# Reading a minibinder's interface with a DUF982 protein

The target is a DUF982 domain-containing protein from Phyllobacteriaceae, possibly just one domain of it. Its site combines a loop near the start of the chain with helical and loop segments near the end. The binder has 92 residues.

Target sequence: MNHATFDRPVPVFIGLGFPQEIENVLDAYNILIEWNGIPDLDRAGAIEVCRKAIRGERDGKDAREAFQRFVRGKGILAEDAYSNAASRLAREWSVQP

Starting binder: MSEEILRRKARRFMEILREDENFDKSPENVKGAVLFFARMYTAETAEANGLSPEEAEELYRQAVEILLEIARELFPDVPDDYYDRLRREMLQ

Co-folded model of the target and the binder:
């Protein structure tokens, strides 16, 4: 069953607050099956890998990679670049007179 | 007053991303940038000023509009119809 835990969380914009950290295959799977968008290959592929991981047939890391590809393709992955840019902006702003 | 600050911060945020060699400037990543900044700015401003949920939602909508305006200017390779869909999606 814990073959279904991610080695690293996937930060995803699901609600209006801060990104949710998706930490396991089951939570990722539920997001995928409840997705209201147009079906595509990334969704179908991520669902299949998540199903296999839940059955113990694939590593949770493989499911994480497939889920991350899906959320990145939807533009809802909280990329490190965003927080890095925000940090630089904050430093620049704090030194203004 | 607060709109001017929002515009200045939003523009500089997007400029930093545009200059970032490790940032893939795909339409999807530009969408993520808009989401990130709008939510961060709204959350920080709402906390700092004690905004009601309704005031925070209005600020979020204002931030999205401003960020999309700036994104169209700084990331023109993203199709205009993609920005139109983003606006509808984000403002519901």
């Amino acid at each position: 069953m814990n073959h279904a835990t991610f080695d690293r969380p996937v930060p995803v914009f699901i609600g209006l607050g801060f990104p949710q950290e998706i930490e396991n295959v089951l939570d990722a799977y539920n997001i995928l099956i409840e997705w209201n968008g147009i079906p595509d290959l990334d969704r179908a592929g991520a669902i299949e890998v998540c199903r296999k991981a839940i059955r113990g047939e694939r590593d949770g890391k493989d499911a994480r990679e497939a889920f991350q590809r899906f959320v990145r393709g939807k533009g809802i992955l909280a990329e490190d670049a965003y927080s890095n840019a925000a940090s630089r902006l904050a430093r620049e702003w704090s030194v203004q007179p | 007053m607060s709109e001017e600050i929002l515009r200045r911060k939003a523009r500089r945020f997007m400029e930093i991303l545009r200059e970032d060699e490790n940032f893939d400037k795909s339409p999807e990543n530009v969408k993520g940038a808009v989401l990130f900044f709008a939510r961060m700015y709204t959350a920080e401003t709402a906390e700092a000023n004690g905004l009601s949920p309704e005031e925070a939602e209005e600020l979020y909508r204002q931030a999205v509009e401003i960020l999309l305006e700036i994104a169209r200017e700084l990331f023109p390779d993203v199709p205009d119809d993609y920005y139109d869909r983003l606006r509808r999606e984000m403002l519901q």

Every structure and outcome here is computed, and none has been checked by experiment. Each variant is built on the best design so far and compared with it. Swapped residues belong to the binder, and the residues they touch belong to the target.

## D20S + E28M

Problem. In a binder loop, Asp20 grazes Ala81 and Glu28 rests on Gly73. Is the binder predicted to be worse after D20S + E28M?

Solution. Yes, it is predicted to bind worse. Ser20 has no steady partner, while Met28 still meets Gly73. Binder Phe36 gains target Ala78, but binder Ile5 loses target Trp93. Neither swap can be blamed alone.

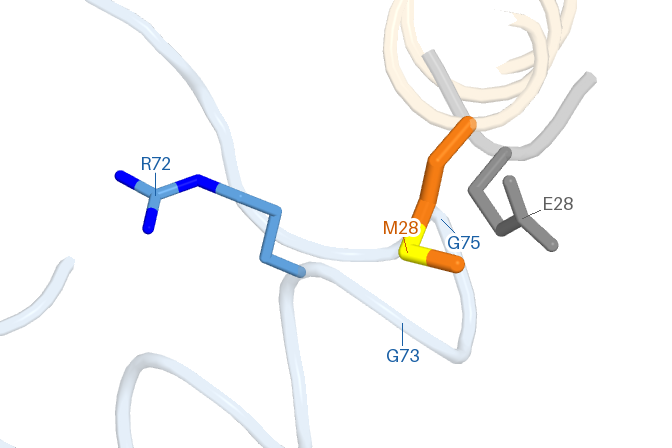
E28M near target Arg72, Gly73 and Gly75, with the old side chain gray, the new one orange and target residues blue. Here and below, any dashes link polar atoms that lie close in one sampled model; the text goes by what most predictions agree on, which may be fewer bonds.

## E28Y

Problem. Glu28 lies against Gly73. What happens to predicted binding in the E28Y variant?

Solution. It likely goes down. Tyr28 only brushes Gly73, Gly75 and Tyr82. A rigid ring may settle against this glycine-rich stretch less readily than flexible glutamate does.

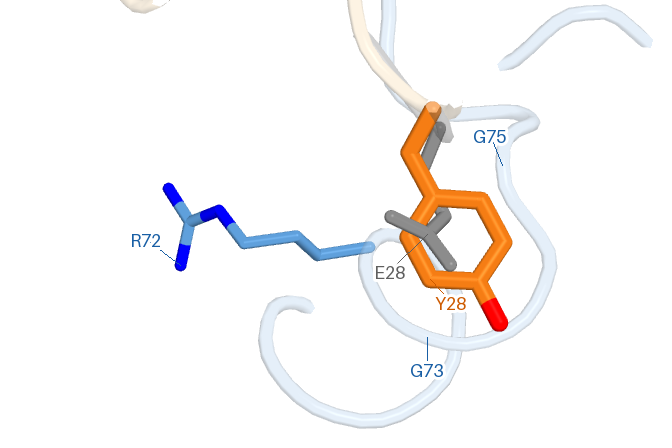
E28Y beside target Arg72, Gly73 and Gly75.

## K9I + A33Y

Problem. Lys9, in helix 1, leans on Trp93. Ala33, in helix 2, packs against Tyr82 and shares a backbone hydrogen bond with it. With K9I + A33Y, is modelled binding tightened or loosened?

Solution. Greatly loosened, by the look of it. No reliable binding arrangement emerges. Tyrosine may overfill alanine's space, though losing lysine's long reach could also matter.

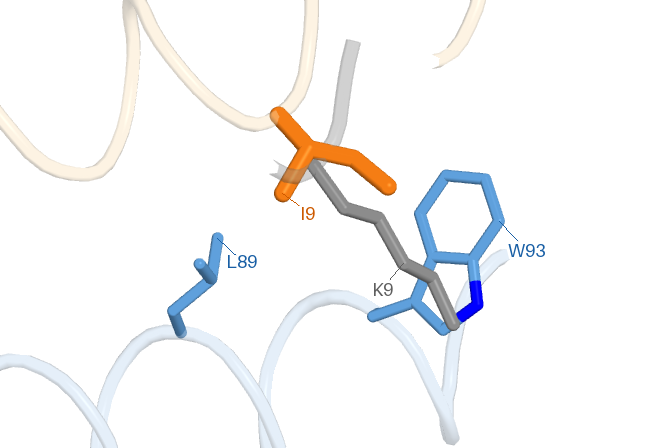
K9I with target Leu89 and Trp93.

## L35Y

Problem. Leu35, in helix 2, packs against target Phe13. What is the expected binding outcome of L35Y?

Solution. Probably diminished binding. Tyr35 loses the Phe13 contact and merely skims Gly75. Leucine's compact, nonpolar shape seems to suit the target's ring better.

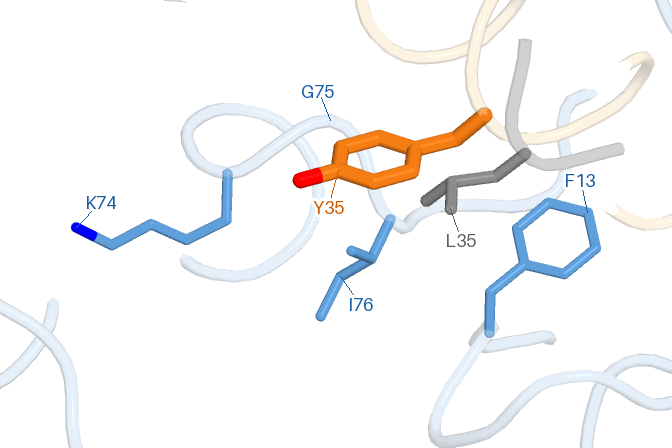
L35Y among target Phe13, Lys74, Gly75 and Ile76.

## R12N

Problem. Arg12, in helix 1, lies on Leu89 and forms a salt bridge with Glu92, close to the like-charged Arg88. Is the binder expected to be worse after R12N?

Solution. Yes, predicted binding is far worse, and the binder's placement becomes uncertain. Short, neutral asparagine cannot form the salt bridge and offers little packing surface. Those losses apparently outweigh any relief from repulsion.

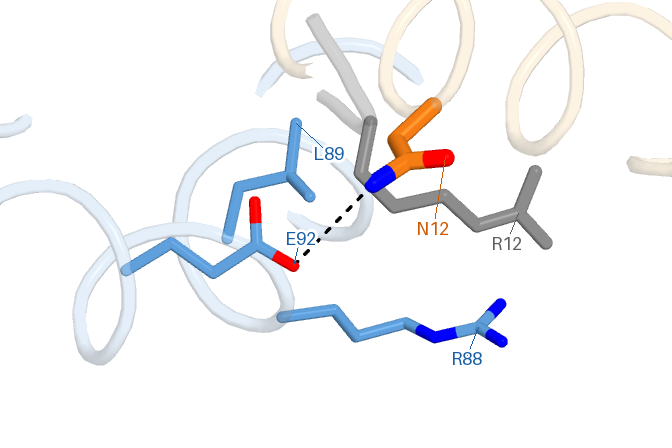
R12N near target Arg88, Leu89 and Glu92.

## R39L

Problem. Arg39, in helix 2, touches target Phe13 and hydrogen-bonds to the Gly15 backbone. What happens to predicted binding in the R39L variant?

Solution. It likely stays put, and the swap is not kept. Leu39 gives up the hydrogen bond but packs against target Phe13 and Leu16. The added nonpolar contact may offset the loss.

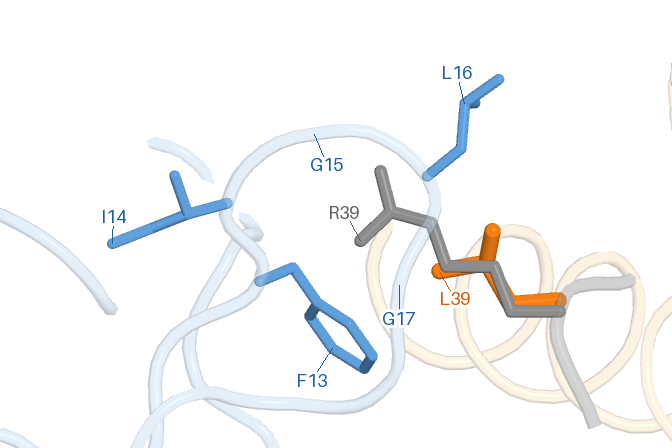
R39L along the target loop from Phe13 to Gly17.

## A33G

Problem. Ala33 meets Tyr82 through packing and a backbone hydrogen bond. With A33G, is modelled binding tightened or loosened?

Solution. Loosened, it appears. The hydrogen bond survives but the packing goes, and binder Phe36 loses target Ser83. Alanine's methyl group probably fills a useful space, and glycine also tends to destabilize helices.

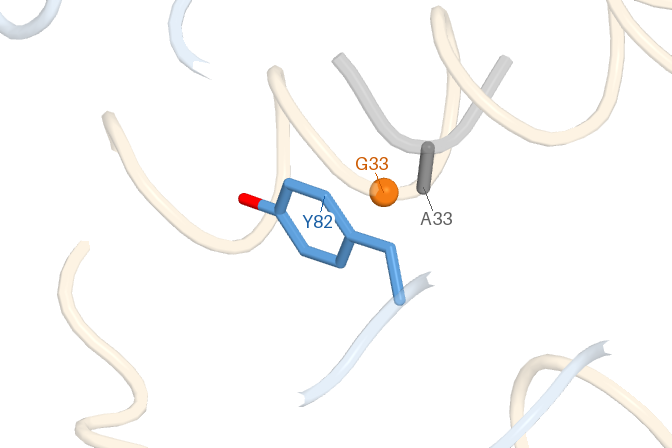
A33G next to target Tyr82.

## L17E + F36L

Problem. Leu17, in helix 1, covers Ala81, Tyr82 and Ala85. Phe36, in helix 2, contacts target Phe13, Tyr82, Ser83 and Ala86. What is the expected binding outcome of L17E + F36L?

Solution. Probably much diminished binding, with no dependable model of the complex. Glutamate brings charge to a largely nonpolar patch, and leucine lacks phenylalanine's broad face. Either could be responsible.

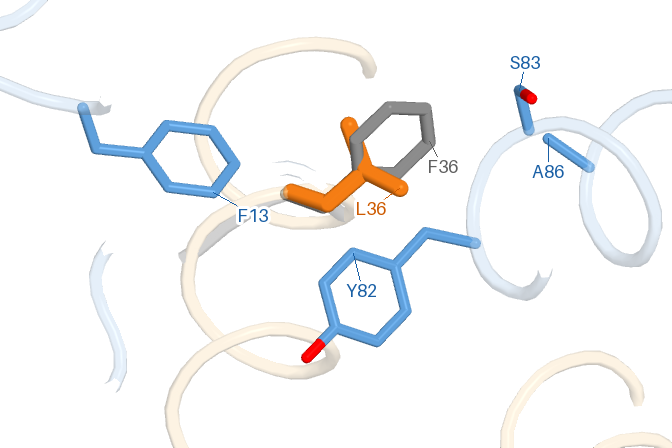
F36L with target Phe13, Tyr82, Ser83 and Ala86, the variant laid onto the earlier design's pose.

## D20M + G32I

Problem. Asp20 grazes Ala81, while Gly32, in helix 2, only skims target Phe13, Gly75 and Tyr82. Is the binder predicted to be worse after D20M + G32I?

Solution. Yes, it is predicted to bind worse. Met20 packs on Ala81, and Ile32 on Arg72 and Tyr82. Helix 2 gains further contacts, but binder Ile5, Phe23 and Glu28 lose theirs with target Trp93, Ala81 and Gly73, respectively. The added bulk may shift how the binder sits.

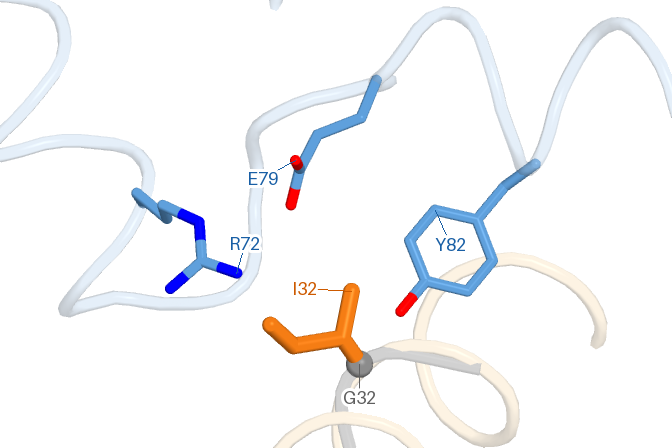
G32I with target Arg72, Glu79 and Tyr82, the old binder laid onto the new pose.

## E28F + F36E

Problem. Glu28 rests on Gly73, and Phe36 sits among target Phe13, Tyr82, Ser83 and Ala86. What happens to predicted binding in the E28F + F36E variant?

Solution. It likely drops sharply, and no trustworthy arrangement is found. Burying a charge between aromatic rings is a plausible cause, but the ring at position 28 may contribute, as E28Y suggests.

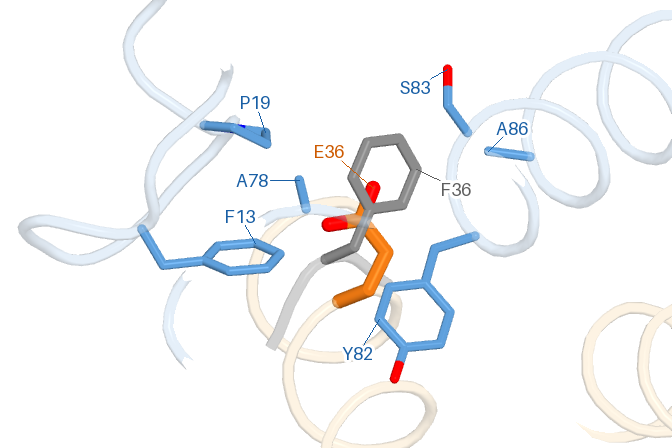
F36E among target Phe13, Pro19, Ala78, Tyr82, Ser83 and Ala86.

## L35Q + R39F

Problem. Leu35 and Arg39 both touch target Phe13, and Arg39 also bonds to the Gly15 backbone. With L35Q + R39F, is modelled binding tightened or loosened?

Solution. Loosened, by the look of it. Both new residues meet target Phe13, and Phe39 adds Leu16 and Gly17 while losing the hydrogen bond. Binder Ile5 leaves target Trp93, and binder Phe36 leaves target Ala86. Since R39L is tolerated, polar Gln35 is a suspect, though the larger Phe39 is not cleared.

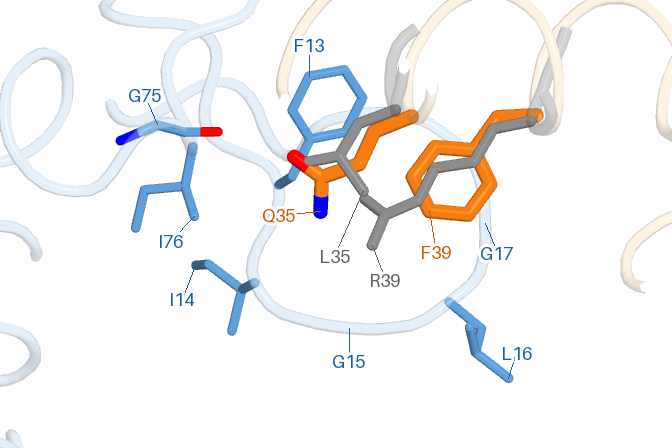
R39F and L35Q beside target Phe13 to Gly17, Gly75 and Ile76.

## R8S + N29W

Problem. Arg8, in helix 1, leans on Trp93. Asn29, in helix 2, shares a backbone hydrogen bond with Tyr82. What is the expected binding outcome of R8S + N29W?

Solution. Probably improved binding, so both swaps are carried forward in the new best design so far. Ser8 still touches Trp93, although binder Ile5 no longer does. Trp29 keeps the hydrogen bond and packs against Glu79. Its broad ring may help, but the two swaps' effects cannot be separated.

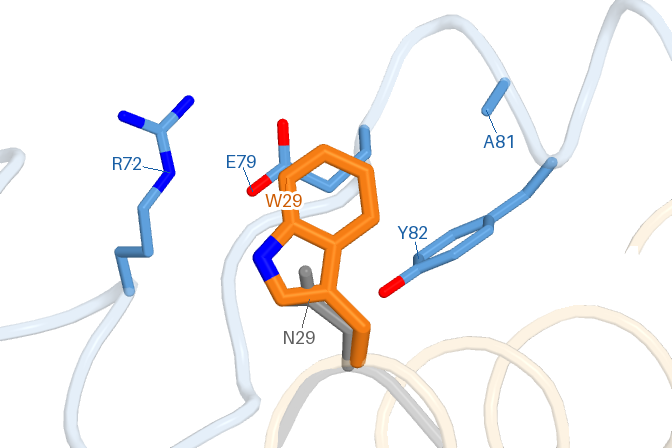
N29W with target Arg72, Glu79, Ala81 and Tyr82.

## L17M

Problem. Leu17 covers Ala81, Tyr82 and Ala85. Is the binder predicted to be worse after L17M?

Solution. Yes, predicted binding is worse. Met17 touches the same residues, so the contacts do not explain the result. Branched leucine may fit more snugly than flexible methionine.

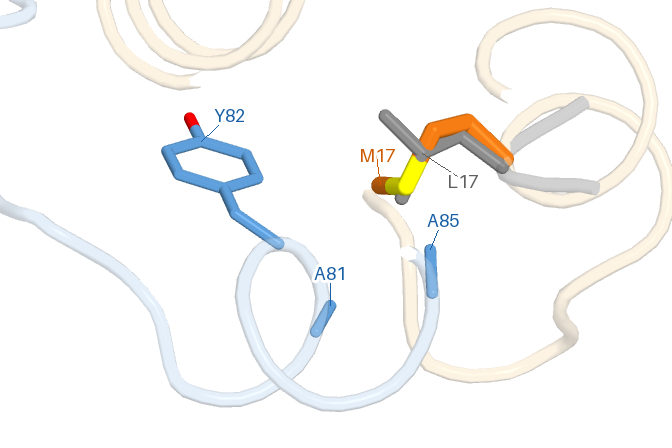
L17M against target Ala81, Tyr82 and Ala85.

## S8W + A33W

Problem. Ser8 touches Trp93, and Ala33 packs against Tyr82. What happens to predicted binding in the S8W + A33W variant?

Solution. It likely falls a long way. Both tryptophans keep the old partners, and Trp8 adds Gln96. Binder Ile5 regains target Trp93, and binder Glu19 forms a salt bridge with target Arg88. These gains leave the decline unexplained. Crowding at position 33 would fit the K9I + A33Y result, but neither variant isolates it.

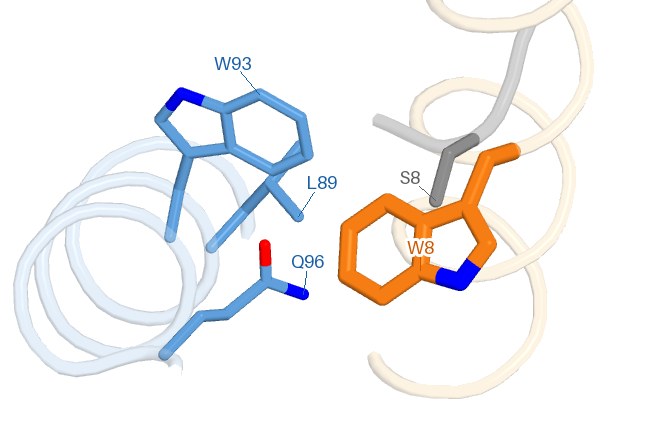
S8W near target Leu89, Trp93 and Gln96.

## G32S

Problem. Gly32 makes only glancing contact with target Phe13, Gly75 and Tyr82. With G32S, is modelled binding tightened or loosened?

Solution. Tightened, it appears, and this variant becomes the best design so far. Ser32 packs against Gly75 and Tyr82, hydrogen-bonds to Tyr82 and makes a backbone-to-backbone hydrogen bond with Gly75. A small polar side chain seems to fill the gap without crowding it.

Elsewhere, binder Ile5, Lys9 and Phe23 gain target Trp93, Leu89 and Glu79, respectively. Binder Phe13 loses target Ala86, and binder Trp29 loses target Glu79.

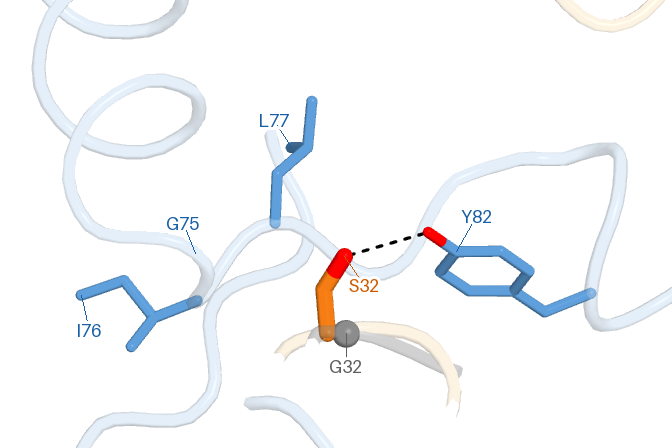
G32S beside target Gly75, Ile76, Leu77 and Tyr82.

## F36S

Problem. Phe36 now packs against target Phe13, Tyr82 and Ser83. What is the expected binding outcome of F36S?

Solution. Probably greatly diminished binding, with no credible placement on the target. This swap isolates position 36, and suggests that its ring is needed to bridge the target's early loop and the Tyr82 helix.

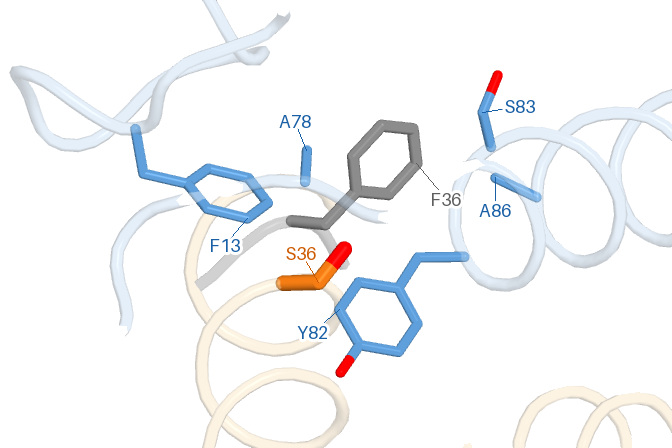
F36S among target Phe13, Ala78, Tyr82, Ser83 and Ala86.

## K9L + S32A

Problem. Lys9 lies along Leu89 and Trp93. Ser32 packs against and hydrogen-bonds to both Gly75 and Tyr82. Is the binder expected to be worse after K9L + S32A?

Solution. Yes, it is predicted to bind far worse. Leu9 keeps lysine's partners, and Ala32 keeps everything except the hydrogen bond to Tyr82. Binder Ser8, Leu17 and Phe23 lose target Trp93, Ala81 and Glu79, respectively. The missing hydroxyl may matter, but K9L could share the blame.

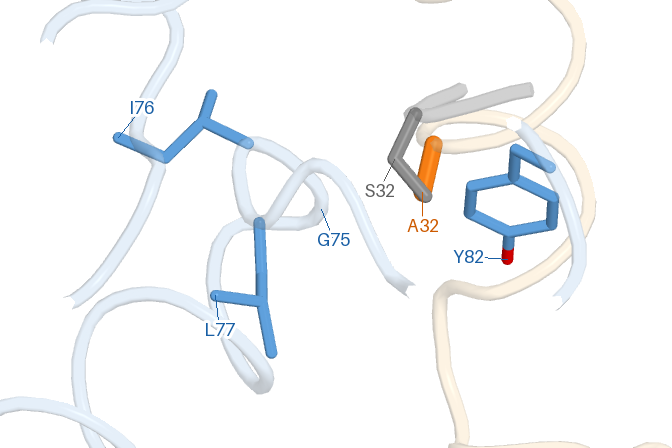
S32A beside target Gly75, Ile76, Leu77 and Tyr82.

## I16L + S26L

Problem. Ile16, in helix 1, packs against Ala85, Arg88 and Leu89. Ser26, in the loop, touches Arg72. What happens to predicted binding in the I16L + S26L variant?

Solution. It likely goes down steeply. Binder Leu16 retains isoleucine's partners, but Leu26 finds no lasting contact, and binder Lys9 loses target Leu89. Altered branching or a disturbed loop could contribute, though the contacts hardly explain so large a drop.

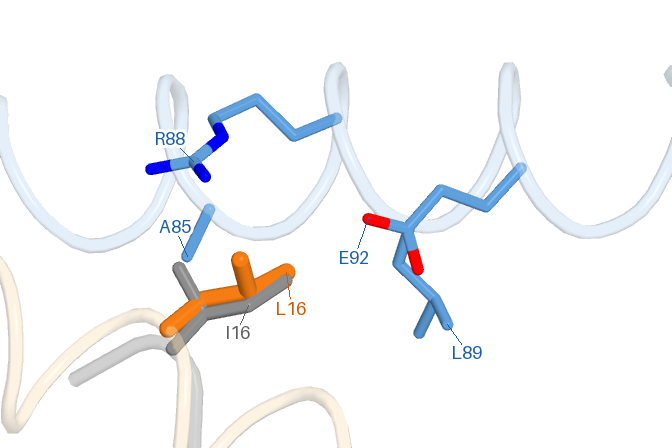
I16L with target Ala85, Arg88, Leu89 and Glu92.

## What this target wants from a binder

The best design overall carries R8S + N29W + G32S. It is predicted to bind far better than the starting binder, and its interface is modelled with confidence.

Final binder: MSEEILRSKARRFMEILREDENFDKSPEWVKSAVLFFARMYTAETAEANGLSPEEAEELYRQAVEILLEIARELFPDVPDDYYDRLRREMLQ

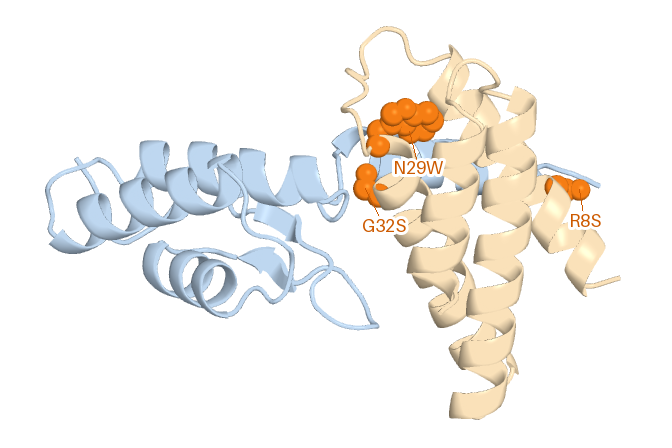
The whole final complex, with the target pale blue, the binder pale orange and side chains that differ from the start as orange spheres.

The predictions favor a close fit around target Tyr82. On the binder, that means a small hydrogen-bonding serine at 32, alanine at 33, an aromatic ring at 36 and leucine at 17, with binder Phe13 and Phe23 completing the packing. Ser8 and Trp29 are favored as a pair.

Along the target's last helix, the predictions favor a long, positive side chain at binder position 12, spanning target Leu89 and Glu92. Binder Lys9 and Ile16 are worth keeping, though neither is varied alone. Facing target Phe13, binder position 35 does best with leucine, while 39 accepts arginine or leucine.

The predictions argue against shrinking binder Arg12, Ala33 or Phe36, and against tyrosine at 28 or 35. Paired swaps also cast suspicion on charge at 17 or 36 and bulk at 32 or 33. Extra contacts alone are a poor guide, since several variants gain them and still lose predicted binding.